Designing a nanobody against ribosomal silencing factor RsfS

The target is RsfS from a Chloroflexota bacterium: MSLNQEKIRNTDEEFKRANSLTDILADKQVADILLLDLRALQTFADFFIIGTVDNIRQAKTVVDLISKQKKELGASLIKQDGGPESDWILLDVSGVVIHLFNKETREYYDLESLWSSAKTILRIH

The starting nanobody, numbered sequentially along its chain, is: QVQLQESGGGLEQPGGSLRLSCATSGVISGFSDIGWYRQAPGKQRELVATFTRDGGTDYADFVEGRFTISRDNAKNTVYLQMNGLRPEDTAVYYCHARLSFFGGDYDFEYWGQGTQVTVSS

The two are predicted to dock like this:
Amino acid sequence: MSLNQEKIRNTDEEFKRANSLTDILADKQVADILLLDLRALQTFADFFIIGTVDNIRQAKTVVDLISKQKKELGASLIKQDGGPESDWILLDVSGVVIHLFNKETREYYDLESLWSSAKTILRIH
Amino acid sequence: QVQLQESGGGLEQPGGSLRLSCATSGVISGFSDIGWYRQAPGKQRELVATFTRDGGTDYADFVEGRFTISRDNAKNTVYLQMNGLRPEDTAVYYCHARLSFFGGDYDFEYWGQGTQVTVSS
Repeated sequence: MSLNQEKIRNTDEEFKRANSLTDILADKQVADILLLDLRALQTFADFFIIGTVDNIRQAKTVVDLISKQKKELGASLIKQDGGPESDWILLDVSGVVIHLFNKETREYYDLESLWSSAKTILRIH
Repeated sequence: QVQLQESGGGLEQPGGSLRLSCATSGVISGFSDIGWYRQAPGKQRELVATFTRDGGTDYADFVEGRFTISRDNAKNTVYLQMNGLRPEDTAVYYCHARLSFFGGDYDFEYWGQGTQVTVSS
């Protein structure tokens, strides 16, 4: 891939947003972070980020921080399903979908197995 | 892990009845849709009957009132009562569950291993 082709691919706003969101989750000590690339699967999202939260306070901190950084993330729309006290929160940040689980709920629904055909970009334990 | 375990399949005569059960490893009200699909040899998997996210039920046209879906939330079990069986009902019957988010824009699906229903001709 030439330098110009690499610069064009590296200006993909969704990929940059996914990396920034992964960093935010890591900075807030979200556990077992998994970044999946879904772009080849032609589905409803470009990326999934899956992470485990220990408590409601941590979940609220992450959601609030992401919401406050909408402009910096280059996001035109942020949608949320589930409140901070939910066992499974989805946050759709303009095509990057963050799944925040408590540990038990993550193991039960096991999205990682459902989307095993997606490319794993990154895993942070 | 989500587990959907079907039982109750078997061999039956035309006009006969079978009751299928799907035991789930979790609370069935946690799913947006839960119900039954079937796949006959050489055919695509098709909806039979399901509970929908709005609390109603949806039946395929070919059911024509012969099958009834029901559930027991205390037992985390969904049932399919199959009456008036016909040879064309011969298929593997699968329990199916769906989680929908953002009003149905995002769906995640889970399948059981299936139970064979055979109706002799």

All structures and binding effects described here are computer predictions, not measurements.

1. What happens if the starting nanobody, our first reference, takes three swaps: glycine 26 to arginine and phenylalanine 31 to isoleucine in CDR1, and tyrosine 106 to phenylalanine in CDR3? The result is a large predicted loss. In the reference, Gly26 makes a backbone hydrogen bond to the target's Tyr108, Phe31 grazes the target, and Tyr106 hydrogen-bonds to its Asp92. The new design cannot be placed reliably, so the responsible swap is unknown, and none is kept.

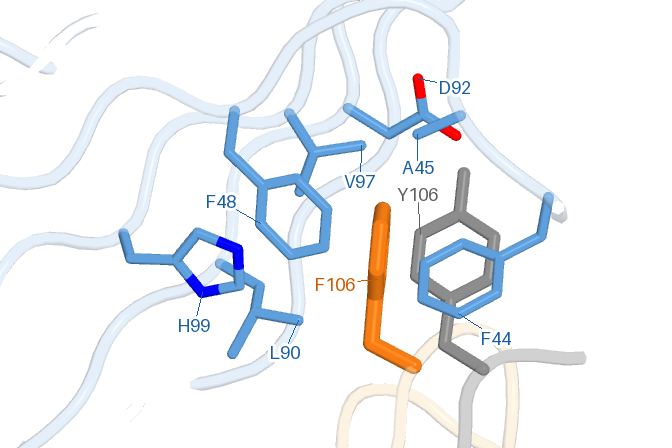
Tyrosine 106 to phenylalanine, overlaid on the earlier pose near the target's Phe44, Asp92 and Val97, with the old side chain gray, the new one orange and target residues blue. In every panel, a dashed line is a polar contact in that particular model; only those that persist from model to model count as bonds in the text.

2. How about glycine 30 to arginine in CDR1, with phenylalanine 102 to methionine and aspartate 105 to glutamate in CDR3? The modelled interaction gets stronger. Gly30 hardly reached the target, whereas Arg30 forms a salt bridge with its Asp87 and a hydrogen bond with its Tyr109. Met102 keeps the backbone hydrogen bond to the target's Asp81 but leaves Leu90 and Asp92, and Glu105 preserves the salt bridge to Lys79. Arginine may be the main contributor, though it is not tested alone. All three swaps enter the reference.

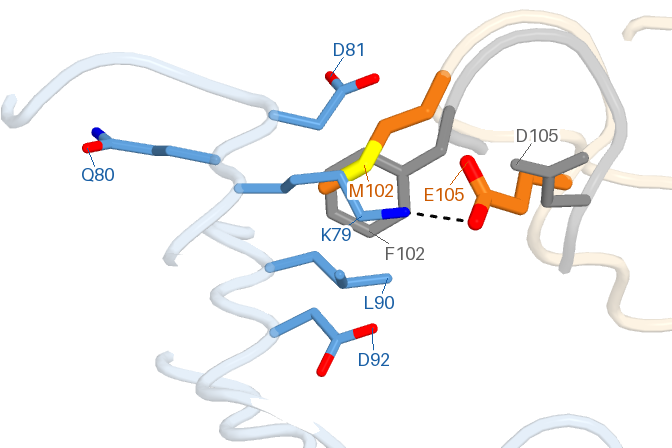
Phenylalanine 102 to methionine and aspartate 105 to glutamate, with the target's Lys79, Gln80, Asp81, Leu90 and Asp92.

3. What comes of leucine 99 to isoleucine, glutamate 105 to aspartate and phenylalanine 108 to leucine, all in CDR3? The modelled interaction gets much weaker. Ile99 touches the target's Trp88 and Tyr109 just as leucine did. However, Asp105 loses the salt bridge to the target's Lys79, and Leu108 gives up Phe44, Phe48 and His99 while reaching Leu114. These effects cannot be separated, and the reference stands.

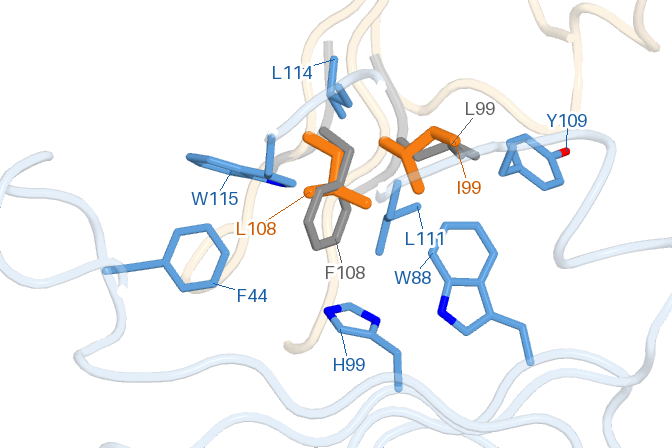
Phenylalanine 108 to leucine and leucine 99 to isoleucine, with the target's Phe44, Trp88, His99, Tyr109 and Trp115.

4. What does tyrosine 110 to methionine do at the end of CDR3? It brings a large predicted loss and is dropped. Tyr110 lies against the target's Tyr109 and Leu114 and hydrogen-bonds to the backbone of Tyr109. Methionine offers neither a flat ring nor a hydroxyl, which may explain why no dependable binding arrangement emerges.

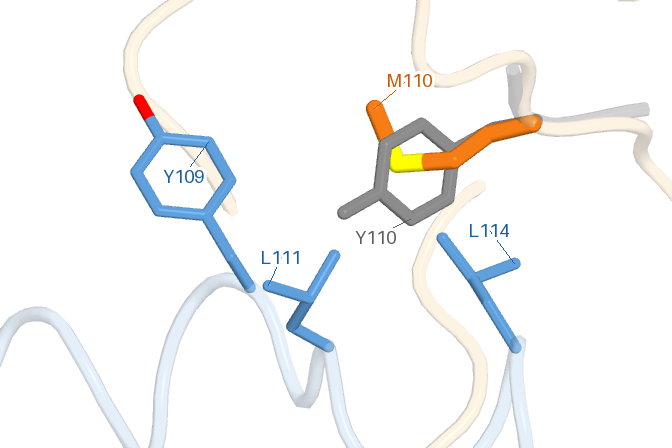
Tyrosine 110 to methionine, with the target's Tyr109, Leu111 and Leu114.

5. And tyrosine 106 to leucine? This is a predicted gain, and Leu106 joins the reference. Tyrosine touched the target's Phe44, Leu90 and Asp92, hydrogen-bonding to the last, while leucine retains only Phe44. Meanwhile, the binder's Met102 picks up Leu90 and Asp92, and its Glu105 reaches Phe44. The smaller side chain seems to let its neighbours settle in, so a lost hydrogen bond need not be costly.

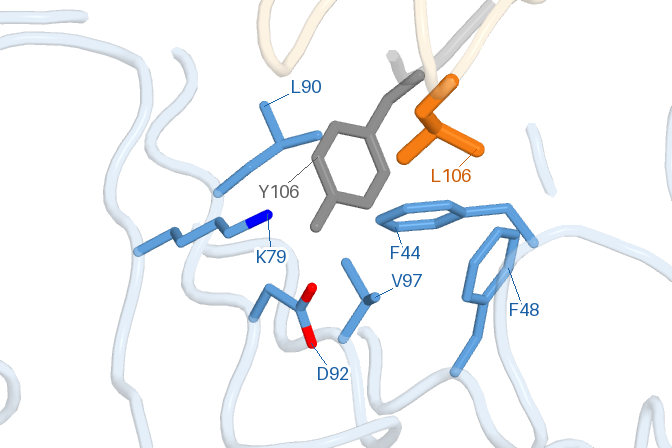
Tyrosine 106 to leucine, with the target's Phe44, Leu90, Asp92 and Val97.

6. What if that position goes from leucine 106 to phenylalanine? The modelled interaction gets weaker, so leucine stays. The ring leaves the target's Phe44 for Leu90, Asp92 and Val97. The binder's Glu105 also loses Phe44 and ends up near the target's Asp92, another negative charge, while its Phe108 loses Leu114. As with tyrosine, an aromatic ring here may crowd the rest of the loop.

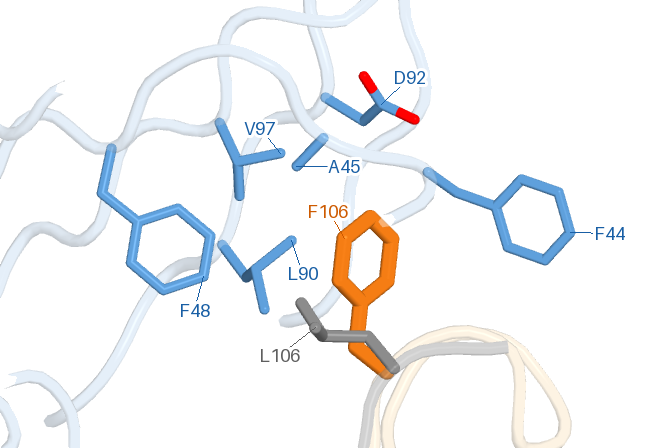
Leucine 106 to phenylalanine, with the target's Phe44, Leu90, Asp92 and Val97.

7. How does the design fare with arginine 30 to leucine, phenylalanine 101 to arginine and tyrosine 110 to serine? The predicted loss is large, and the reference is unchanged. The swaps remove Arg30's salt bridge to the target's Asp87, the Phe101 ring that rests on its Asp81, Trp88 and Leu90, and the Tyr110 ring beside its Tyr109. Any of these could matter, and the model finds no trustworthy placement to distinguish them.

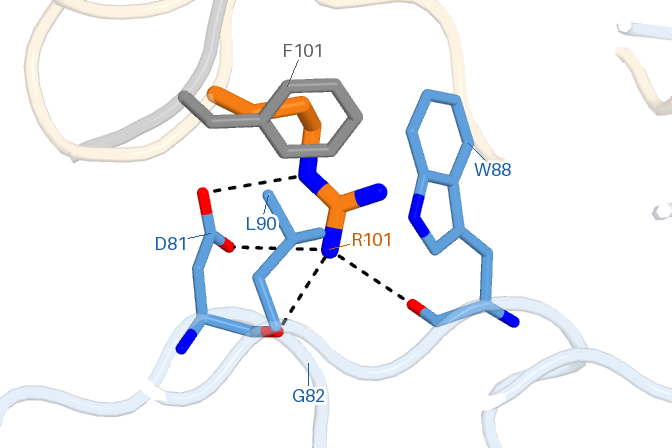
Phenylalanine 101 to arginine, with the target's Asp81, Gly82, Trp88 and Leu90.

8. What is the effect of tyrosine 110 to isoleucine? The modelled interaction gets far weaker, and the swap is set aside. Isoleucine is hydrophobic, but its short, branched side chain probably cannot reproduce tyrosine's fit against the target's Tyr109 and Leu114, and it has no hydrogen-bonding group. Where this design would sit is uncertain.

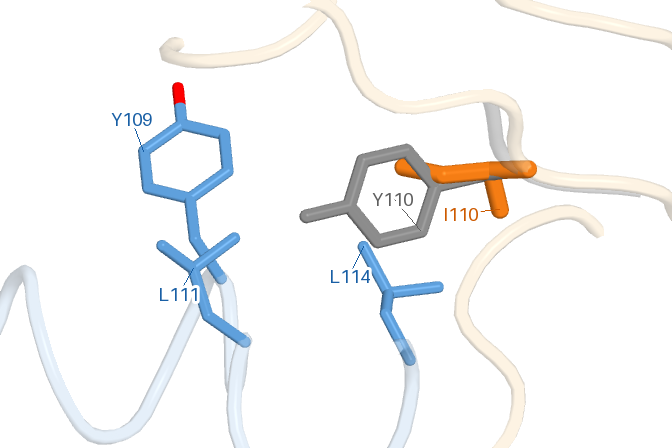
Tyrosine 110 to isoleucine, overlaid on the earlier pose beside the target's Tyr109, Leu111 and Leu114.

9. What follows from arginine 30 to asparagine, leucine 99 to asparagine and methionine 102 to phenylalanine? Together they give a predicted gain and form the new reference. Asn30 gives up the salt bridge to the target's Asp87, and Asn99 keeps Trp88 but loses Tyr109. Phe102 holds all of methionine's contacts and adds the target's Phe44. Elsewhere, the binder's Phe31 now rests against the target's Tyr108, and its Leu106 against Phe48. Better packing may outweigh the lost charge pair, but no single swap can take the credit.

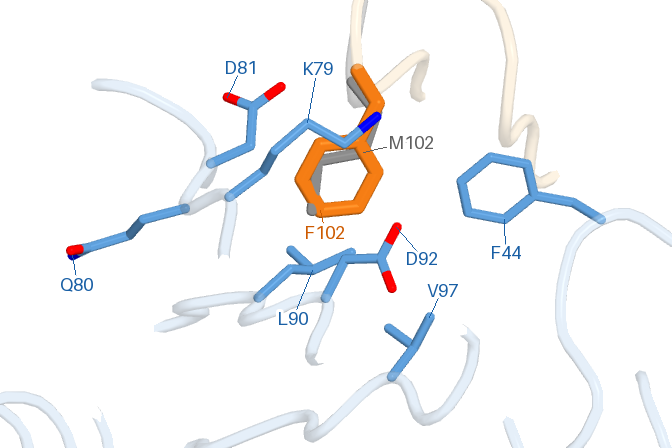
Methionine 102 to phenylalanine, with the target's Phe44, Lys79, Gln80, Asp81, Leu90 and Asp92.

10. Now what of tyrosine 110 to threonine? A large predicted loss follows, so tyrosine remains. The complex again lacks a reliable arrangement. Threonine has a hydroxyl, but one much closer to its own main chain. Reaching the backbone of the target's Tyr109 while covering Leu114 appears to take a long, flat side chain.

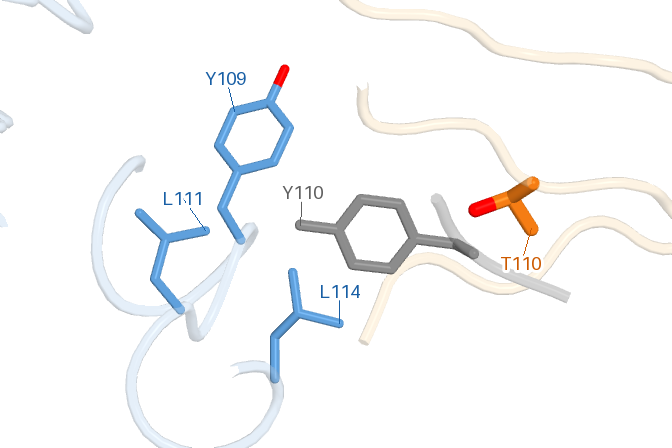
Tyrosine 110 to threonine, with the target's Tyr109, Leu111 and Leu114.

11. What does phenylalanine 108 to tyrosine change? The modelled interaction weakens sharply, and the swap is discarded. Phe108 sits in a mostly hydrophobic pocket made of the target's Phe48, Trp88, His99, Leu111, Leu114 and Trp115. An added hydroxyl may find neither room nor a partner there, although the design's position is too uncertain to confirm this.

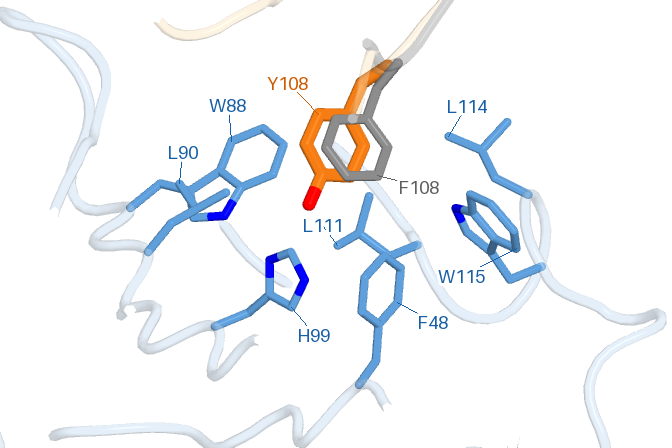
Phenylalanine 108 to tyrosine, overlaid on the earlier pose among the target's Phe48, Trp88, His99, Leu114 and Trp115.

12. And phenylalanine 108 to valine? Here the modelled interaction gets stronger, and Val108 is carried forward. Of the pocket residues that phenylalanine touched, valine keeps only the target's Trp88 and Trp115, so the contacts do not explain the gain. A compact side chain may let the loop sit more comfortably. Leucine here belonged to a weaker design, but that one carried other swaps too.

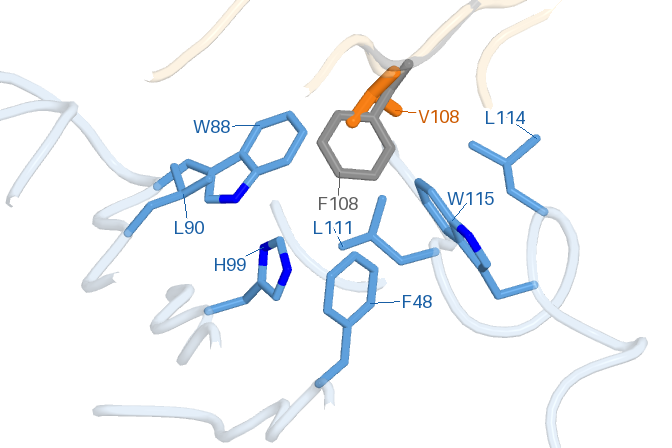
Phenylalanine 108 to valine, with the target's Phe48, Trp88, His99, Leu114 and Trp115.

13. How does phenylalanine 102 to tyrosine turn out? It is a large predicted loss, and phenylalanine is retained. Tyr102 keeps most of the old contacts and adds a hydrogen bond to the backbone of the target's Asp92. Yet it loses the target's Phe44, and the binder's Leu106 loses Phe48. Accommodating the hydroxyl may shift the loop away from this hydrophobic patch.

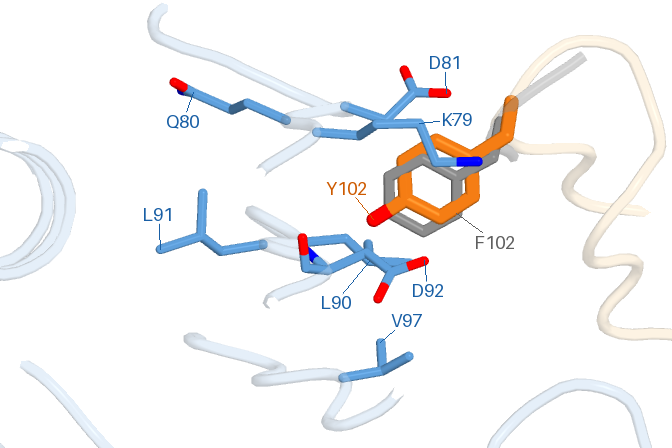
Phenylalanine 102 to tyrosine, with the target's Lys79, Gln80, Asp81, Leu90 and Asp92.

14. What about asparagine 99 to aspartate? The modelled interaction becomes much weaker, so Asn99 stays. Asparagine rests against the target's Trp88, while aspartate only brushes Trp88 and Tyr109. The two side chains are almost the same size, which suggests that the cost lies in bringing a negative charge, which prefers water, against these aromatic rings.

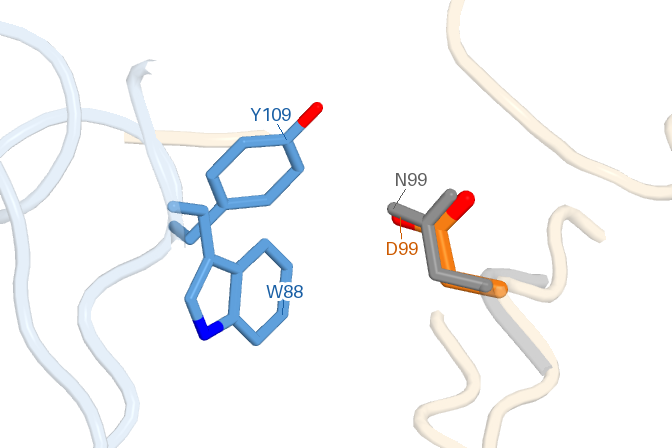
Asparagine 99 to aspartate, with the target's Trp88 and Tyr109.

15. What does glutamate 105 to aspartate do on its own? The predicted interaction is about the same, and the reference keeps glutamate. Both acids touch the target's Phe44 and form a salt bridge with its Lys79. In this background, the shorter side chain apparently reaches far enough.

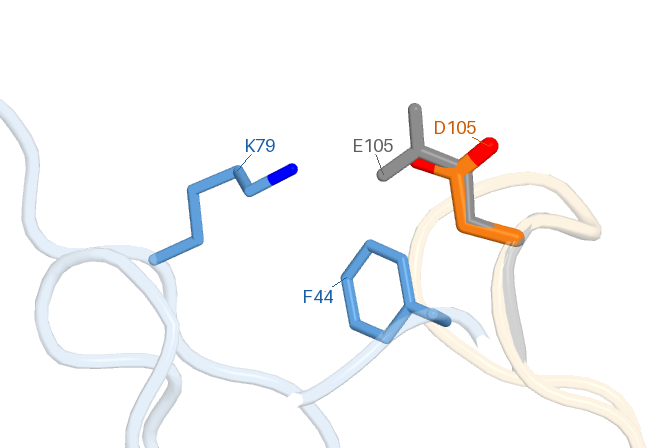
Glutamate 105 to aspartate, with the target's Phe44 and Lys79.

16. And if the charge is removed, with glutamate 105 to alanine? The modelled interaction is essentially unchanged, and glutamate again stays. Alanine still touches the target's Phe44 but cannot pair with its Lys79. That salt bridge seems to add little, perhaps because water competes for both charges.

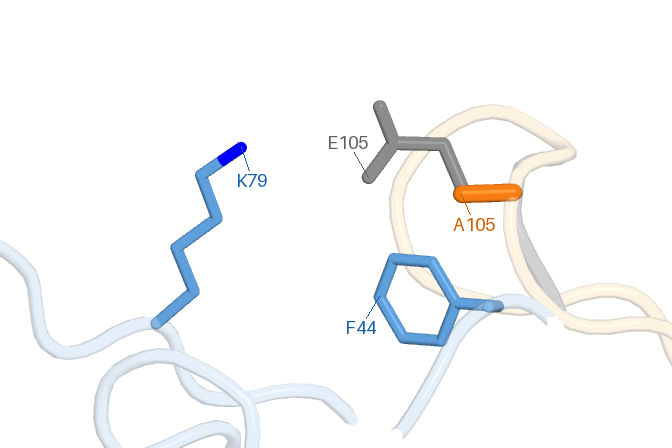
Glutamate 105 to alanine, with the target's Phe44 and Lys79.

17. What results from asparagine 30 to proline and phenylalanine 31 to tryptophan in CDR1, with glutamate 109 to leucine in CDR3? The outcome is a predicted loss, and none is adopted. Pro30 loses asparagine's faint contact with the target's Tyr109, and Trp31 keeps that tyrosine but loses the target's Tyr108. The binder's residue 109 only skims the target's Leu114 either way. A poorer CDR1 fit is plausible, though no swap is isolated.

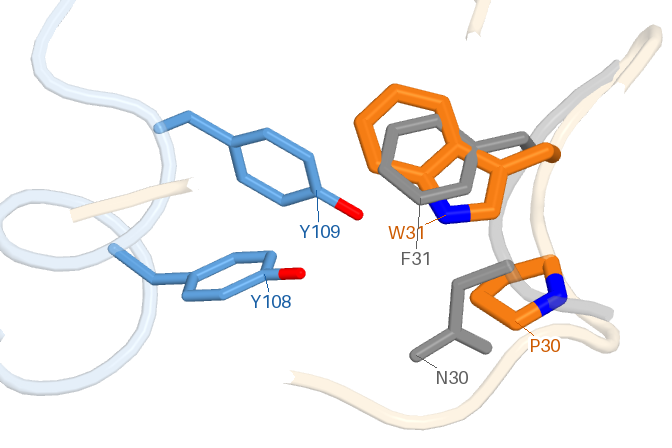
Phenylalanine 31 to tryptophan and asparagine 30 to proline, with the target's Tyr108 and Tyr109.

The best design overall is design 12, a large predicted gain over the start, with a confidently modelled interface. It differs from the starting nanobody at Asn30, Asn99, Glu105, Leu106 and Val108.

Its sequence is: QVQLQESGGGLEQPGGSLRLSCATSGVISNFSDIGWYRQAPGKQRELVATFTRDGGTDYADFVEGRFTISRDNAKNTVYLQMNGLRPEDTAVYYCHARNSFFGGELDVEYWGQGTQVTVSS

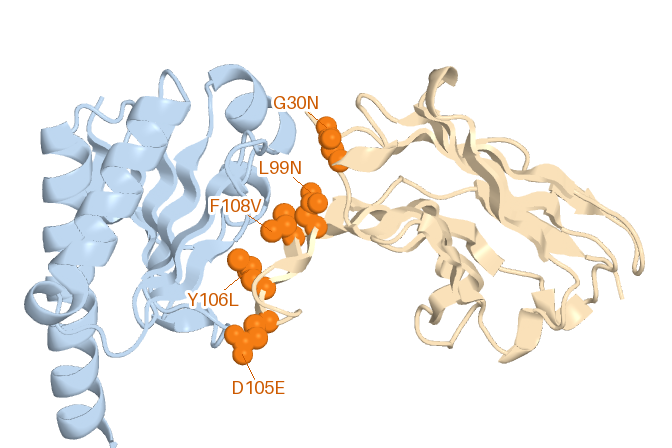
The whole final complex, with the target pale blue, the binder pale orange and the side chains that differ from the start as orange spheres.

The predictions favor a binder whose CDR3 covers the target's hydrophobic surface. Phe101 lies against the target's Trp88 and Leu90, and Phe102 spans Phe44, Leu90 and the stretch from Lys79 to Asp81, making a backbone hydrogen bond to Asp81. Modest aliphatic side chains are preferred nearby: leucine at binder position 106, against the target's Phe44, Phe48 and Trp115, and valine at 108, between its Trp88 and Trp115. Position 110 favors tyrosine, with its ring against the target's Tyr109 and Leu114 and a hydrogen bond to the Tyr109 backbone. The binder's Val2, Gly26 and Phe31 hold the target's helical Tyr108, and its Gln1 hydrogen-bonds to Asp110, though none of these is tested alone.

Salt bridges appear optional, since binder position 105 tolerates glutamate, aspartate or alanine, and the best design has no charge at 30. The predictions argue against a negative charge at binder position 99, tyrosine at 102 or 108, an aromatic ring at 106, and each replacement tried for Tyr110. On this surface, they seem to reward side chains that fit well together more than side chains that simply add contacts.